The target is the putative tellurite resistance protein from Helicobacter.

Target sequence: MLEDAIKWNERYKQGFMPSEPSAFVIKACDVLKDIFSIKADSKHLDSKKRPQNTRLKALDIACGNGRHSKILASLGFCVESVDISQVALENLSHIPHITPICADLDSFSITQKYDVILNSFFLDRRQFTPMINALNPNGIVLFETFIDKDSHSIKHDKALYMGELEQVFSPHNHFEILHSHIYENTRAESAYRHIIQLIAQYKPKVESNPIRNAYDL

Starting minibinder sequence: MSEEELEAILQRMDEWLAIMREWFEEAEDEADGDDLDDDDEFELDLAKAAVQASEEAREYLLSQ

Predicted complex (target, then binder):
Amino acid sequence: MLEDAIKWNERYKQGFMPSEPSAFVIKACDVLKDIFSIKADSKHLDSKKRPQNTRLKALDIACGNGRHSKILASLGFCVESVDISQVALENLSHIPHITPICADLDSFSITQKYDVILNSFFLDRRQFTPMINALNPNGIVLFETFIDKDSHSIKHDKALYMGELEQVFSPHNHFEILHSHIYENTRAESAYRHIIQLIAQYKPKVESNPIRNAYDL
Amino acid sequence: MSEEELEAILQRMDEWLAIMREWFEEAEDEADGDDLDDDDEFELDLAKAAVQASEEAREYLLSQ
Repeated sequence: MLEDAIKWNERYKQGFMPSEPSAFVIKACDVLKDIFSIKADSKHLDSKKRPQNTRLKALDIACGNGRHSKILASLGFCVESVDISQVALENLSHIPHITPICADLDSFSITQKYDVILNSFFLDRRQFTPMINALNPNGIVLFETFIDKDSHSIKHDKALYMGELEQVFSPHNHFEILHSHIYENTRAESAYRHIIQLIAQYKPKVESNPIRNAYDL
Repeated sequence: MSEEELEAILQRMDEWLAIMREWFEEAEDEADGDDLDDDDEFELDLAKAAVQASEEAREYLLSQ
């Protein structure tokens, strides 16, 4: 609500979050390049270059200062970067191919279709079904956030249950999990000690298999 | 990536982490010996997780 926006505006004025991307997103770039046949970037990630006619769209949910939106844009995605903090989004307003959207996720609805959806260090289970429905065929979800591995006392509003993400992005929902890994937040001083990284691809069922041979990897 | 670019990135991260530590240390002092509230504990561990993830990114890029 308004109170959350005021708090996060203050945090981002103070420099909350590093400007550099996470290893998860950097490593995921190789996966995205392969899946979407993106030509390797030769030198500058300078945002001055305009896209010619990119069809690829990405959503960065709760993007913060946009450190990952910039990486996705450098790969050629048109990025919608959603955050409740207008302060966090101000640094994105002049970057080509990034559309900052200031919105409270309590009332935000995902209504567009995307080839990539990134969820980094954010958890709102209300967005799970909209995410599943917002992916284009062969689209990728990149999900990294806290997970409760060893504690029954942690509050689940900010941490996943074990197995939860795999159930959401499961074969039943037409997903193939390409990567799933849990690692330790070694500097943690509270219950937020474990983090999951997941990459899943939306592979909807087709009635015939003429495409299977064309996409034989 | 040049060694100079890497050093600049690591320095920015160290500076950022130092700022965050000062901010949370002040919050702990104002709590007068009580535990941080749930939101502050989460945000501190979130900041620590973000730094670790960025440090790992640099190690990965160097290995390329």

All structures and binding outcomes here are computational predictions, and none has been measured in an experiment.

The first design makes A49Q, A53N and S54P in the starting binder, the initial reference, and ranks far lower. In the reference, A49 rests against target F121 and F146, while A53 and S54 hydrogen-bond to the target. The mutant has no reliable pose, so crowding at 49 and proline disrupting the binder's second helix are only possible explanations.

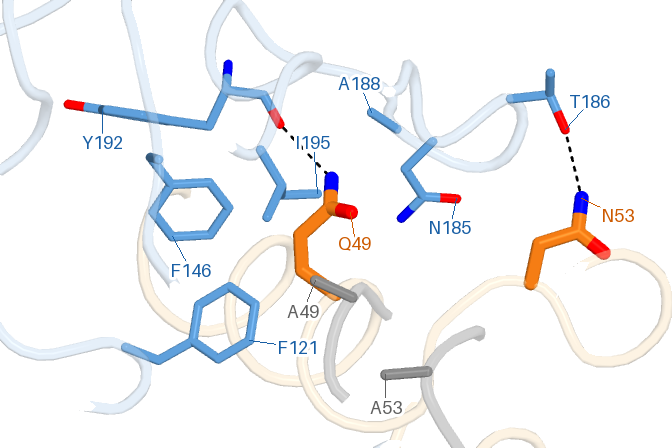
A49Q and A53N are shown with target F121, F146 and N185, with old side chains gray, new ones orange and target residues blue. Here and below, any dashes link polar atoms that lie close in one sampled model; a bond that most other predictions lack is treated as absent in the text.

With V51N and A53T, predicted affinity is essentially unchanged. Binder N51 gains a hydrogen bond to target R187 as binder K48 loses one, perhaps an even trade. T53 keeps alanine's contacts with target S22 and A23. Neither mutation is kept.

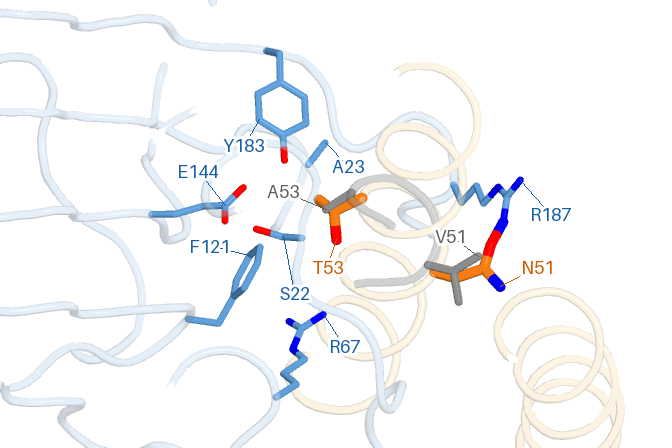
A53T and V51N are shown with target S22, A23 and R187.

F42G and E56V together are predicted to diminish binding sharply, and the model cannot place the binder with confidence. Glycine removes a ring that lies against target F146, K158 and Y192, whereas E56 only grazes target A23, making F42G the likelier cause.

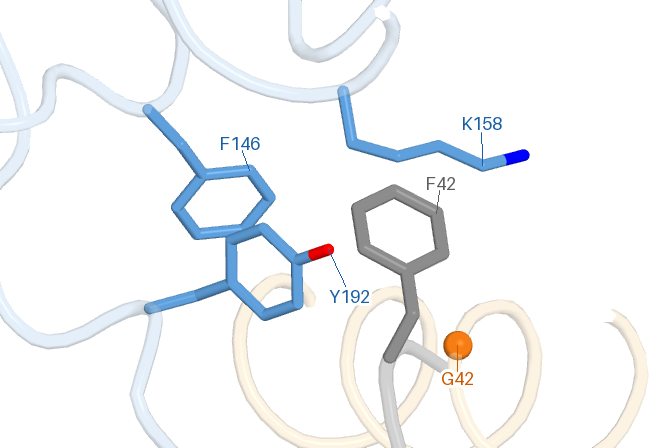
F42G is shown with target F146, K158 and Y192.

The design with M13R, A49T and E55N ranks lower and has no dependable pose. A branched threonine may fit poorly against target F121 and F146, though the mutations also remove the charge paired with target R187 and put arginine near target E20.

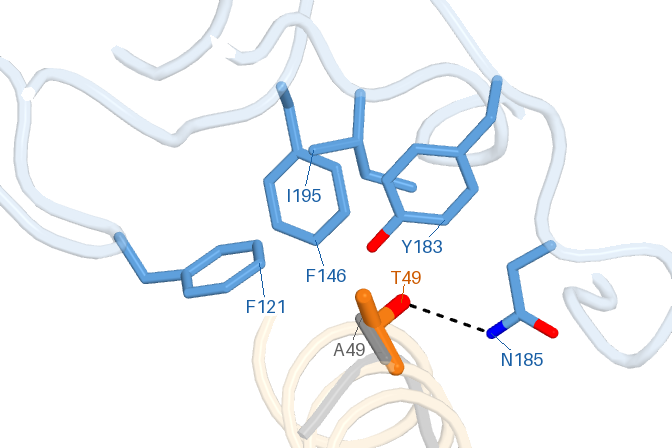
A49T is shown with target F121, F146 and N185.

E55D alone has a neutral predicted effect and is not kept. The shorter acid hardly reaches target R187 and loses the salt bridge, which suggests that this pairing contributes little.

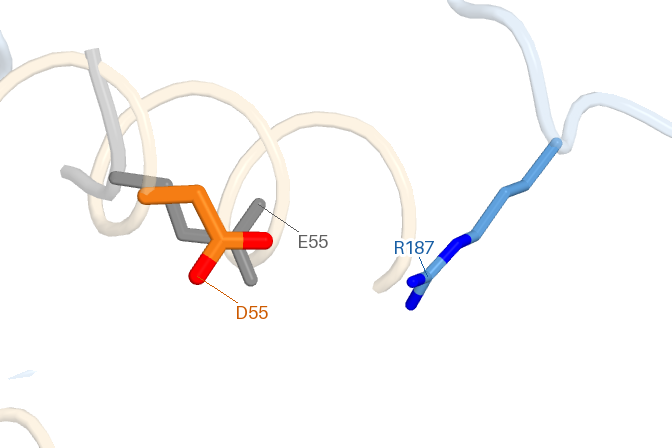
E55D is shown with target R187.

Predicted affinity decreases with A49M and E55A, and the pose is uncertain. Since the salt bridge at binder position 55 appears dispensable, the more plausible problem is methionine's bulk against target F121 and F146.

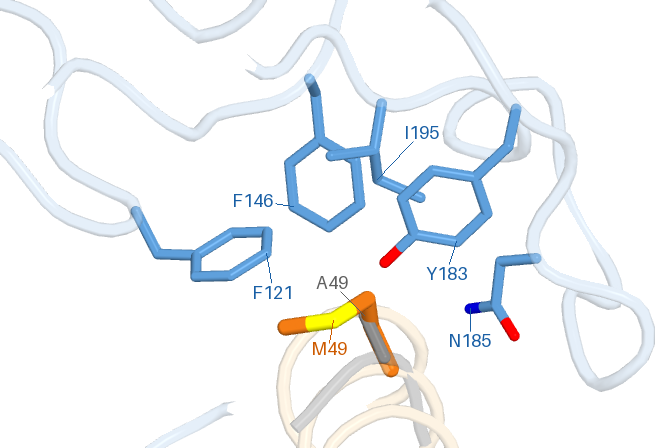
A49M is shown with target F121, F146 and I195.

S54Q is predicted to boost binding greatly. Serine hydrogen-bonds to target R67 and the backbone of E20. Glutamine gives up R67, but bonds to the backbones of both E20 and P21 and lies against P18 and E20. Its longer reach seems to suit this target loop, even though binder L46 and A50 lose some packing. This design becomes the reference.

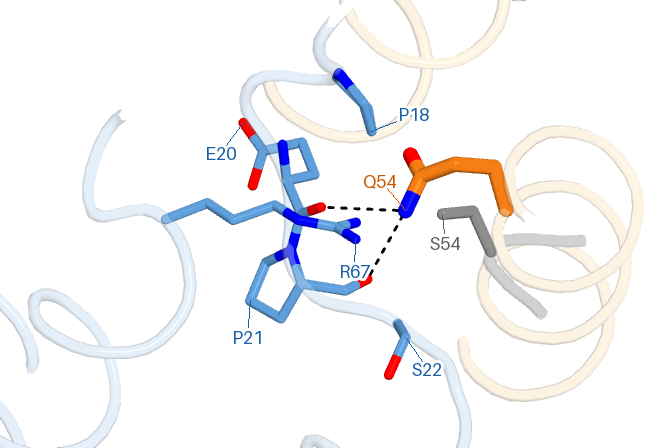
S54Q is shown with target P18, E20, P21 and R67.

Adding D40L and E56Q has a negative predicted effect. Binder position 40 has no lasting target contact in either form, and 56 stays at the margin. Binder K48 loses its bond to the target R187 backbone and binder L61 leaves target I26, but the contacts offer no clear cause.

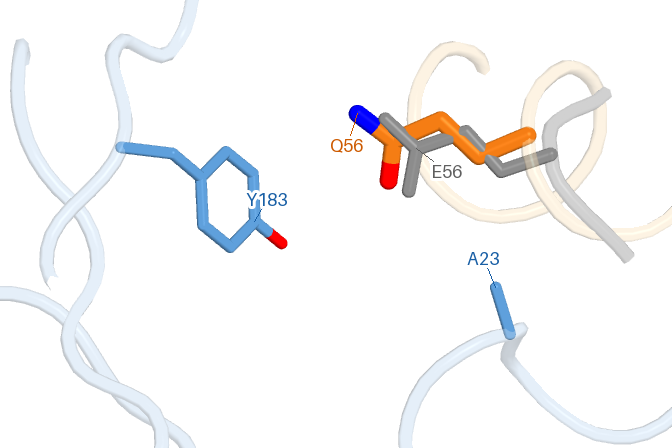
E56Q is shown with target A23 and Y183.

The combination of K48E, Q52D and Q54F is inferior by the score. E48 loses the salt bridge to target E189, and D52 no longer bonds to the target E184 backbone. Phenylalanine cannot supply glutamine's hydrogen bonds and, in a shifted pose, meets target S22, A23 and I26 instead. Any of these losses could contribute.

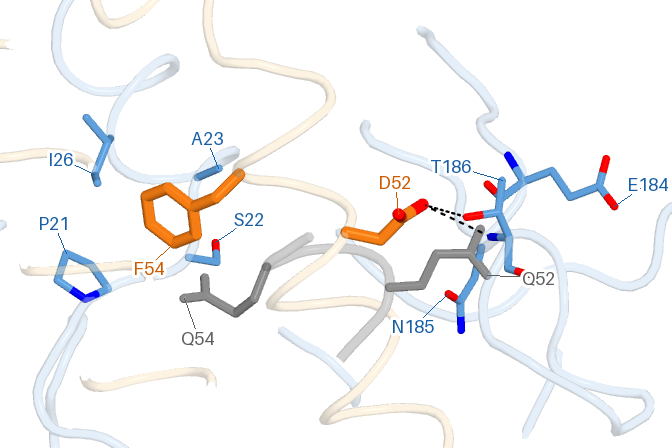
Q54F and Q52D are shown with target S22, I26 and T186, with the old binder overlaid on the new pose.

A57Q alone causes a large decrease in predicted affinity. Alanine sits against target A23, and glutamine extends to I26 as well. Farther away, binder D45 and A49 lose hydrogen bonds to target Y192 and N185, suggesting that the extra bulk disturbs the seating of the whole helix.

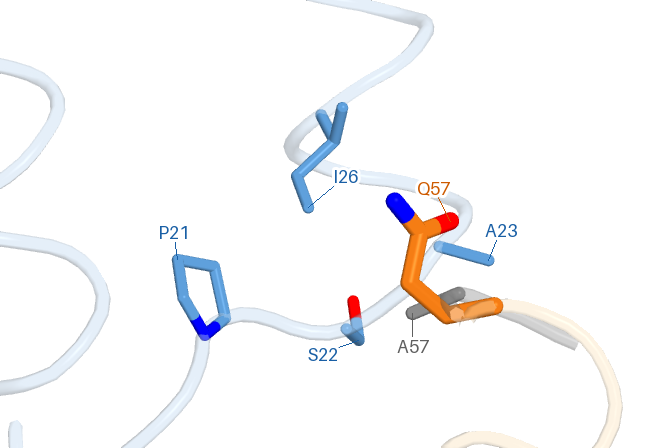
A57Q is shown with target A23 and I26.

Predicted affinity increases with A50L and A53D. Where A50 has no persistent contact, leucine reaches target M17, P18 and F121, plausibly burying more hydrophobic surface. D53 stays against target S22 and bonds to the A23 backbone, although its charge lies near target E144. Their contributions cannot be separated, and both enter the reference.

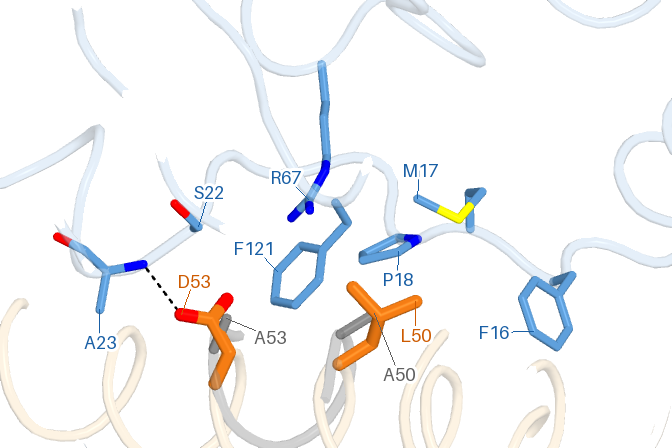
A53D and A50L are shown with target M17, P18, A23 and F121.

L50R with A57L ranks lower. Arginine keeps contact with target M17 and P18, but loses F121 and brings a positive charge close to target R67. L57 reaches target I26, as Q57 does. Both repulsion and crowding may be at work.

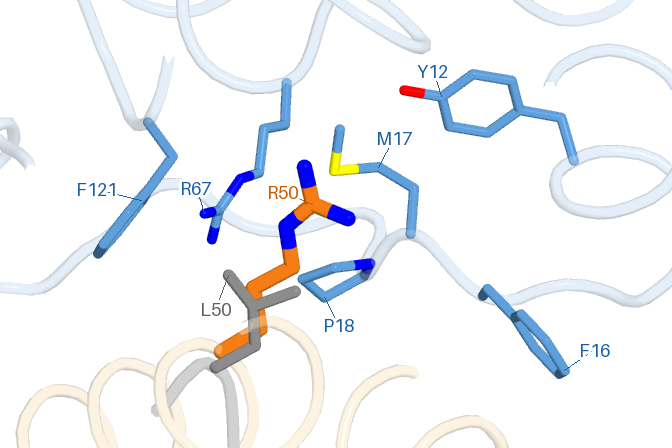
L50R is shown with target M17, P18, R67 and F121.

E15A leaves predicted affinity about the same, consistent with a position on the binder's first helix that stays clear of the target in both forms. The reference is unchanged.

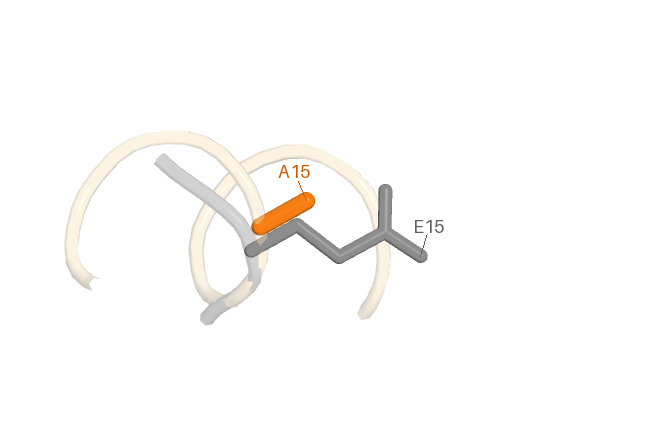
E15A is shown with no target residue close enough to draw.

Combining E15A with F24I and K48Y has a positive predicted effect. Tyrosine gives up lysine's salt bridge to target E189 and bond to the R187 backbone, and lies along R187 and A188. I24 just brushes target R187, which now forms a salt bridge with binder E28. As E15A is neutral alone, the gain probably comes from one or both of the others. All three enter the reference.

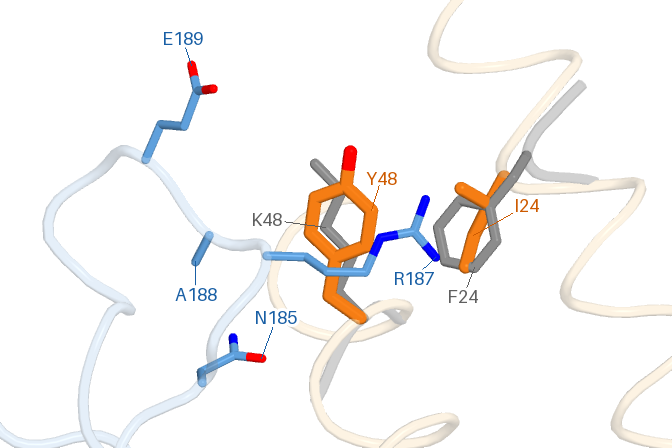
K48Y and F24I are shown with target R187, A188 and E189.

A49R and Q52H are predicted to diminish binding. R49 reaches target I195 but loses contact with F146 and the backbone bond to N185. H52 touches target T186 without glutamine's hydrogen bonds to E184 and T186. Both mutations appear to loosen the hold on this segment.

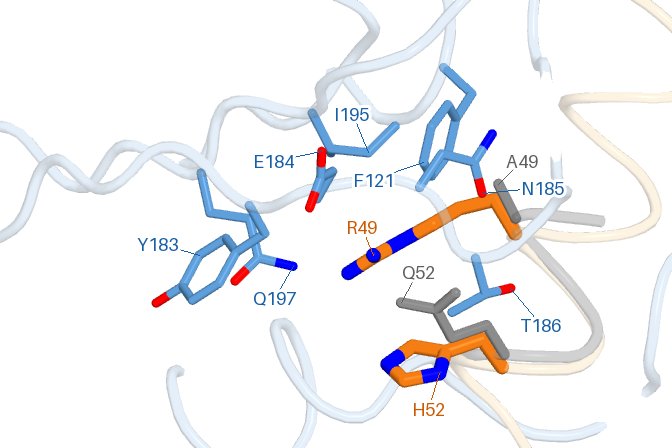
A49R and Q52H are shown with target F121, N185, T186 and I195.

The design carrying I9L, M13F and D53H is inferior by the score. Binder positions 9 and 13 still meet target E20. Histidine adds contacts with target F121, Y183 and I195, yet the bond to the A23 backbone disappears, as does binder Q54's bond to target P21. The ring may gain packing at the expense of the neighboring hydrogen bonds.

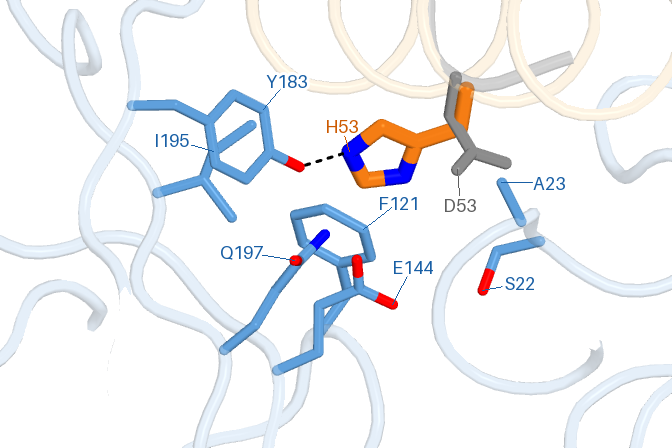
D53H is shown with target F121, E144, Y183 and I195.

With I9Y, L46V and D53F, predicted affinity decreases steeply. Y9 still touches target E20, while the shorter V46 loses target F121. Like histidine, F53 reaches target F121, Y183 and I195, and the same bonds to A23 and P21 vanish. The repetition argues against a ring at 53, though neither design isolates it.

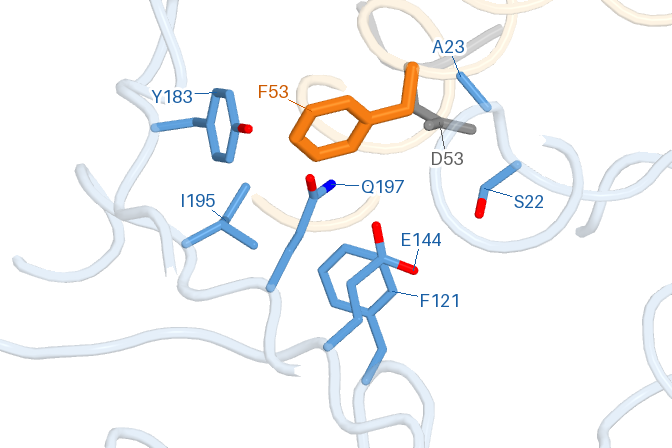
D53F is shown with target F121, Y183 and I195.

I24D with A57Y ranks lower. D24 is out of contact with the target, and binder E28 loses its salt bridge to target R187. Tyrosine spreads over target E20, P21, A23 and I26 while binder L61 loses I26, again suggesting that there is little room at 57.

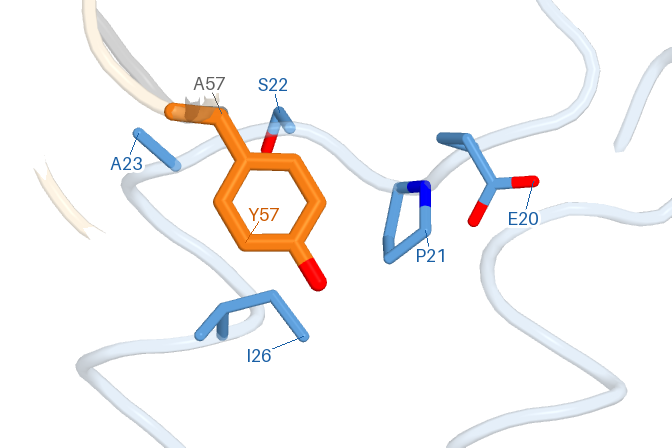
A57Y is shown with target E20, P21, A23 and I26.

The best design overall carries E15A, F24I, K48Y, A50L, A53D and S54Q. It ranks far higher than the start, and its interface is predicted with confidence.

Final sequence: MSEEELEAILQRMDAWLAIMREWIEEAEDEADGDDLDDDDEFELDLAYALVQDQEEAREYLLSQ

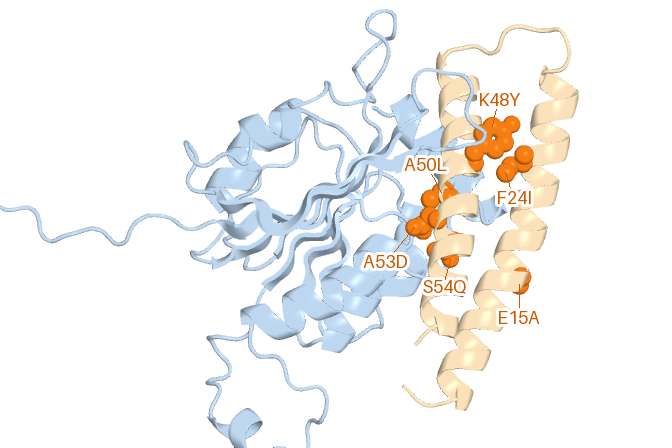
The final complex is shown with the target pale blue, the binder pale orange and the side chains that differ from the start as orange spheres.

The predictions favor a binder whose second helix carries most of the interface, with hydrophobic F42, L46 and L50 covering the patch formed by target F16, M17, P18, F121, F146 and Y192. Beside it they favor polar side chains that reach the target backbone: Q54 has the clearest support, while Q52 and D53 are tested only in combinations. Y48 with I24 suits the target loop around R187. Binder W16 and D45 add hydrogen bonds, and binder D38, D39 and E43 pair with basic target residues, but these positions are untested.

The predictions also favor alanine at binder positions 49 and 57. Every design that enlarges either ranks lower, although only A57Q is tested alone. Other changes to avoid, on evidence from combined mutations, are rings at 53, positive charge at 50, proline or phenylalanine at 54, and smaller side chains at 42 or 46. Extra packing tends to be disfavored when it costs the hydrogen bonds that appear to seat the helix.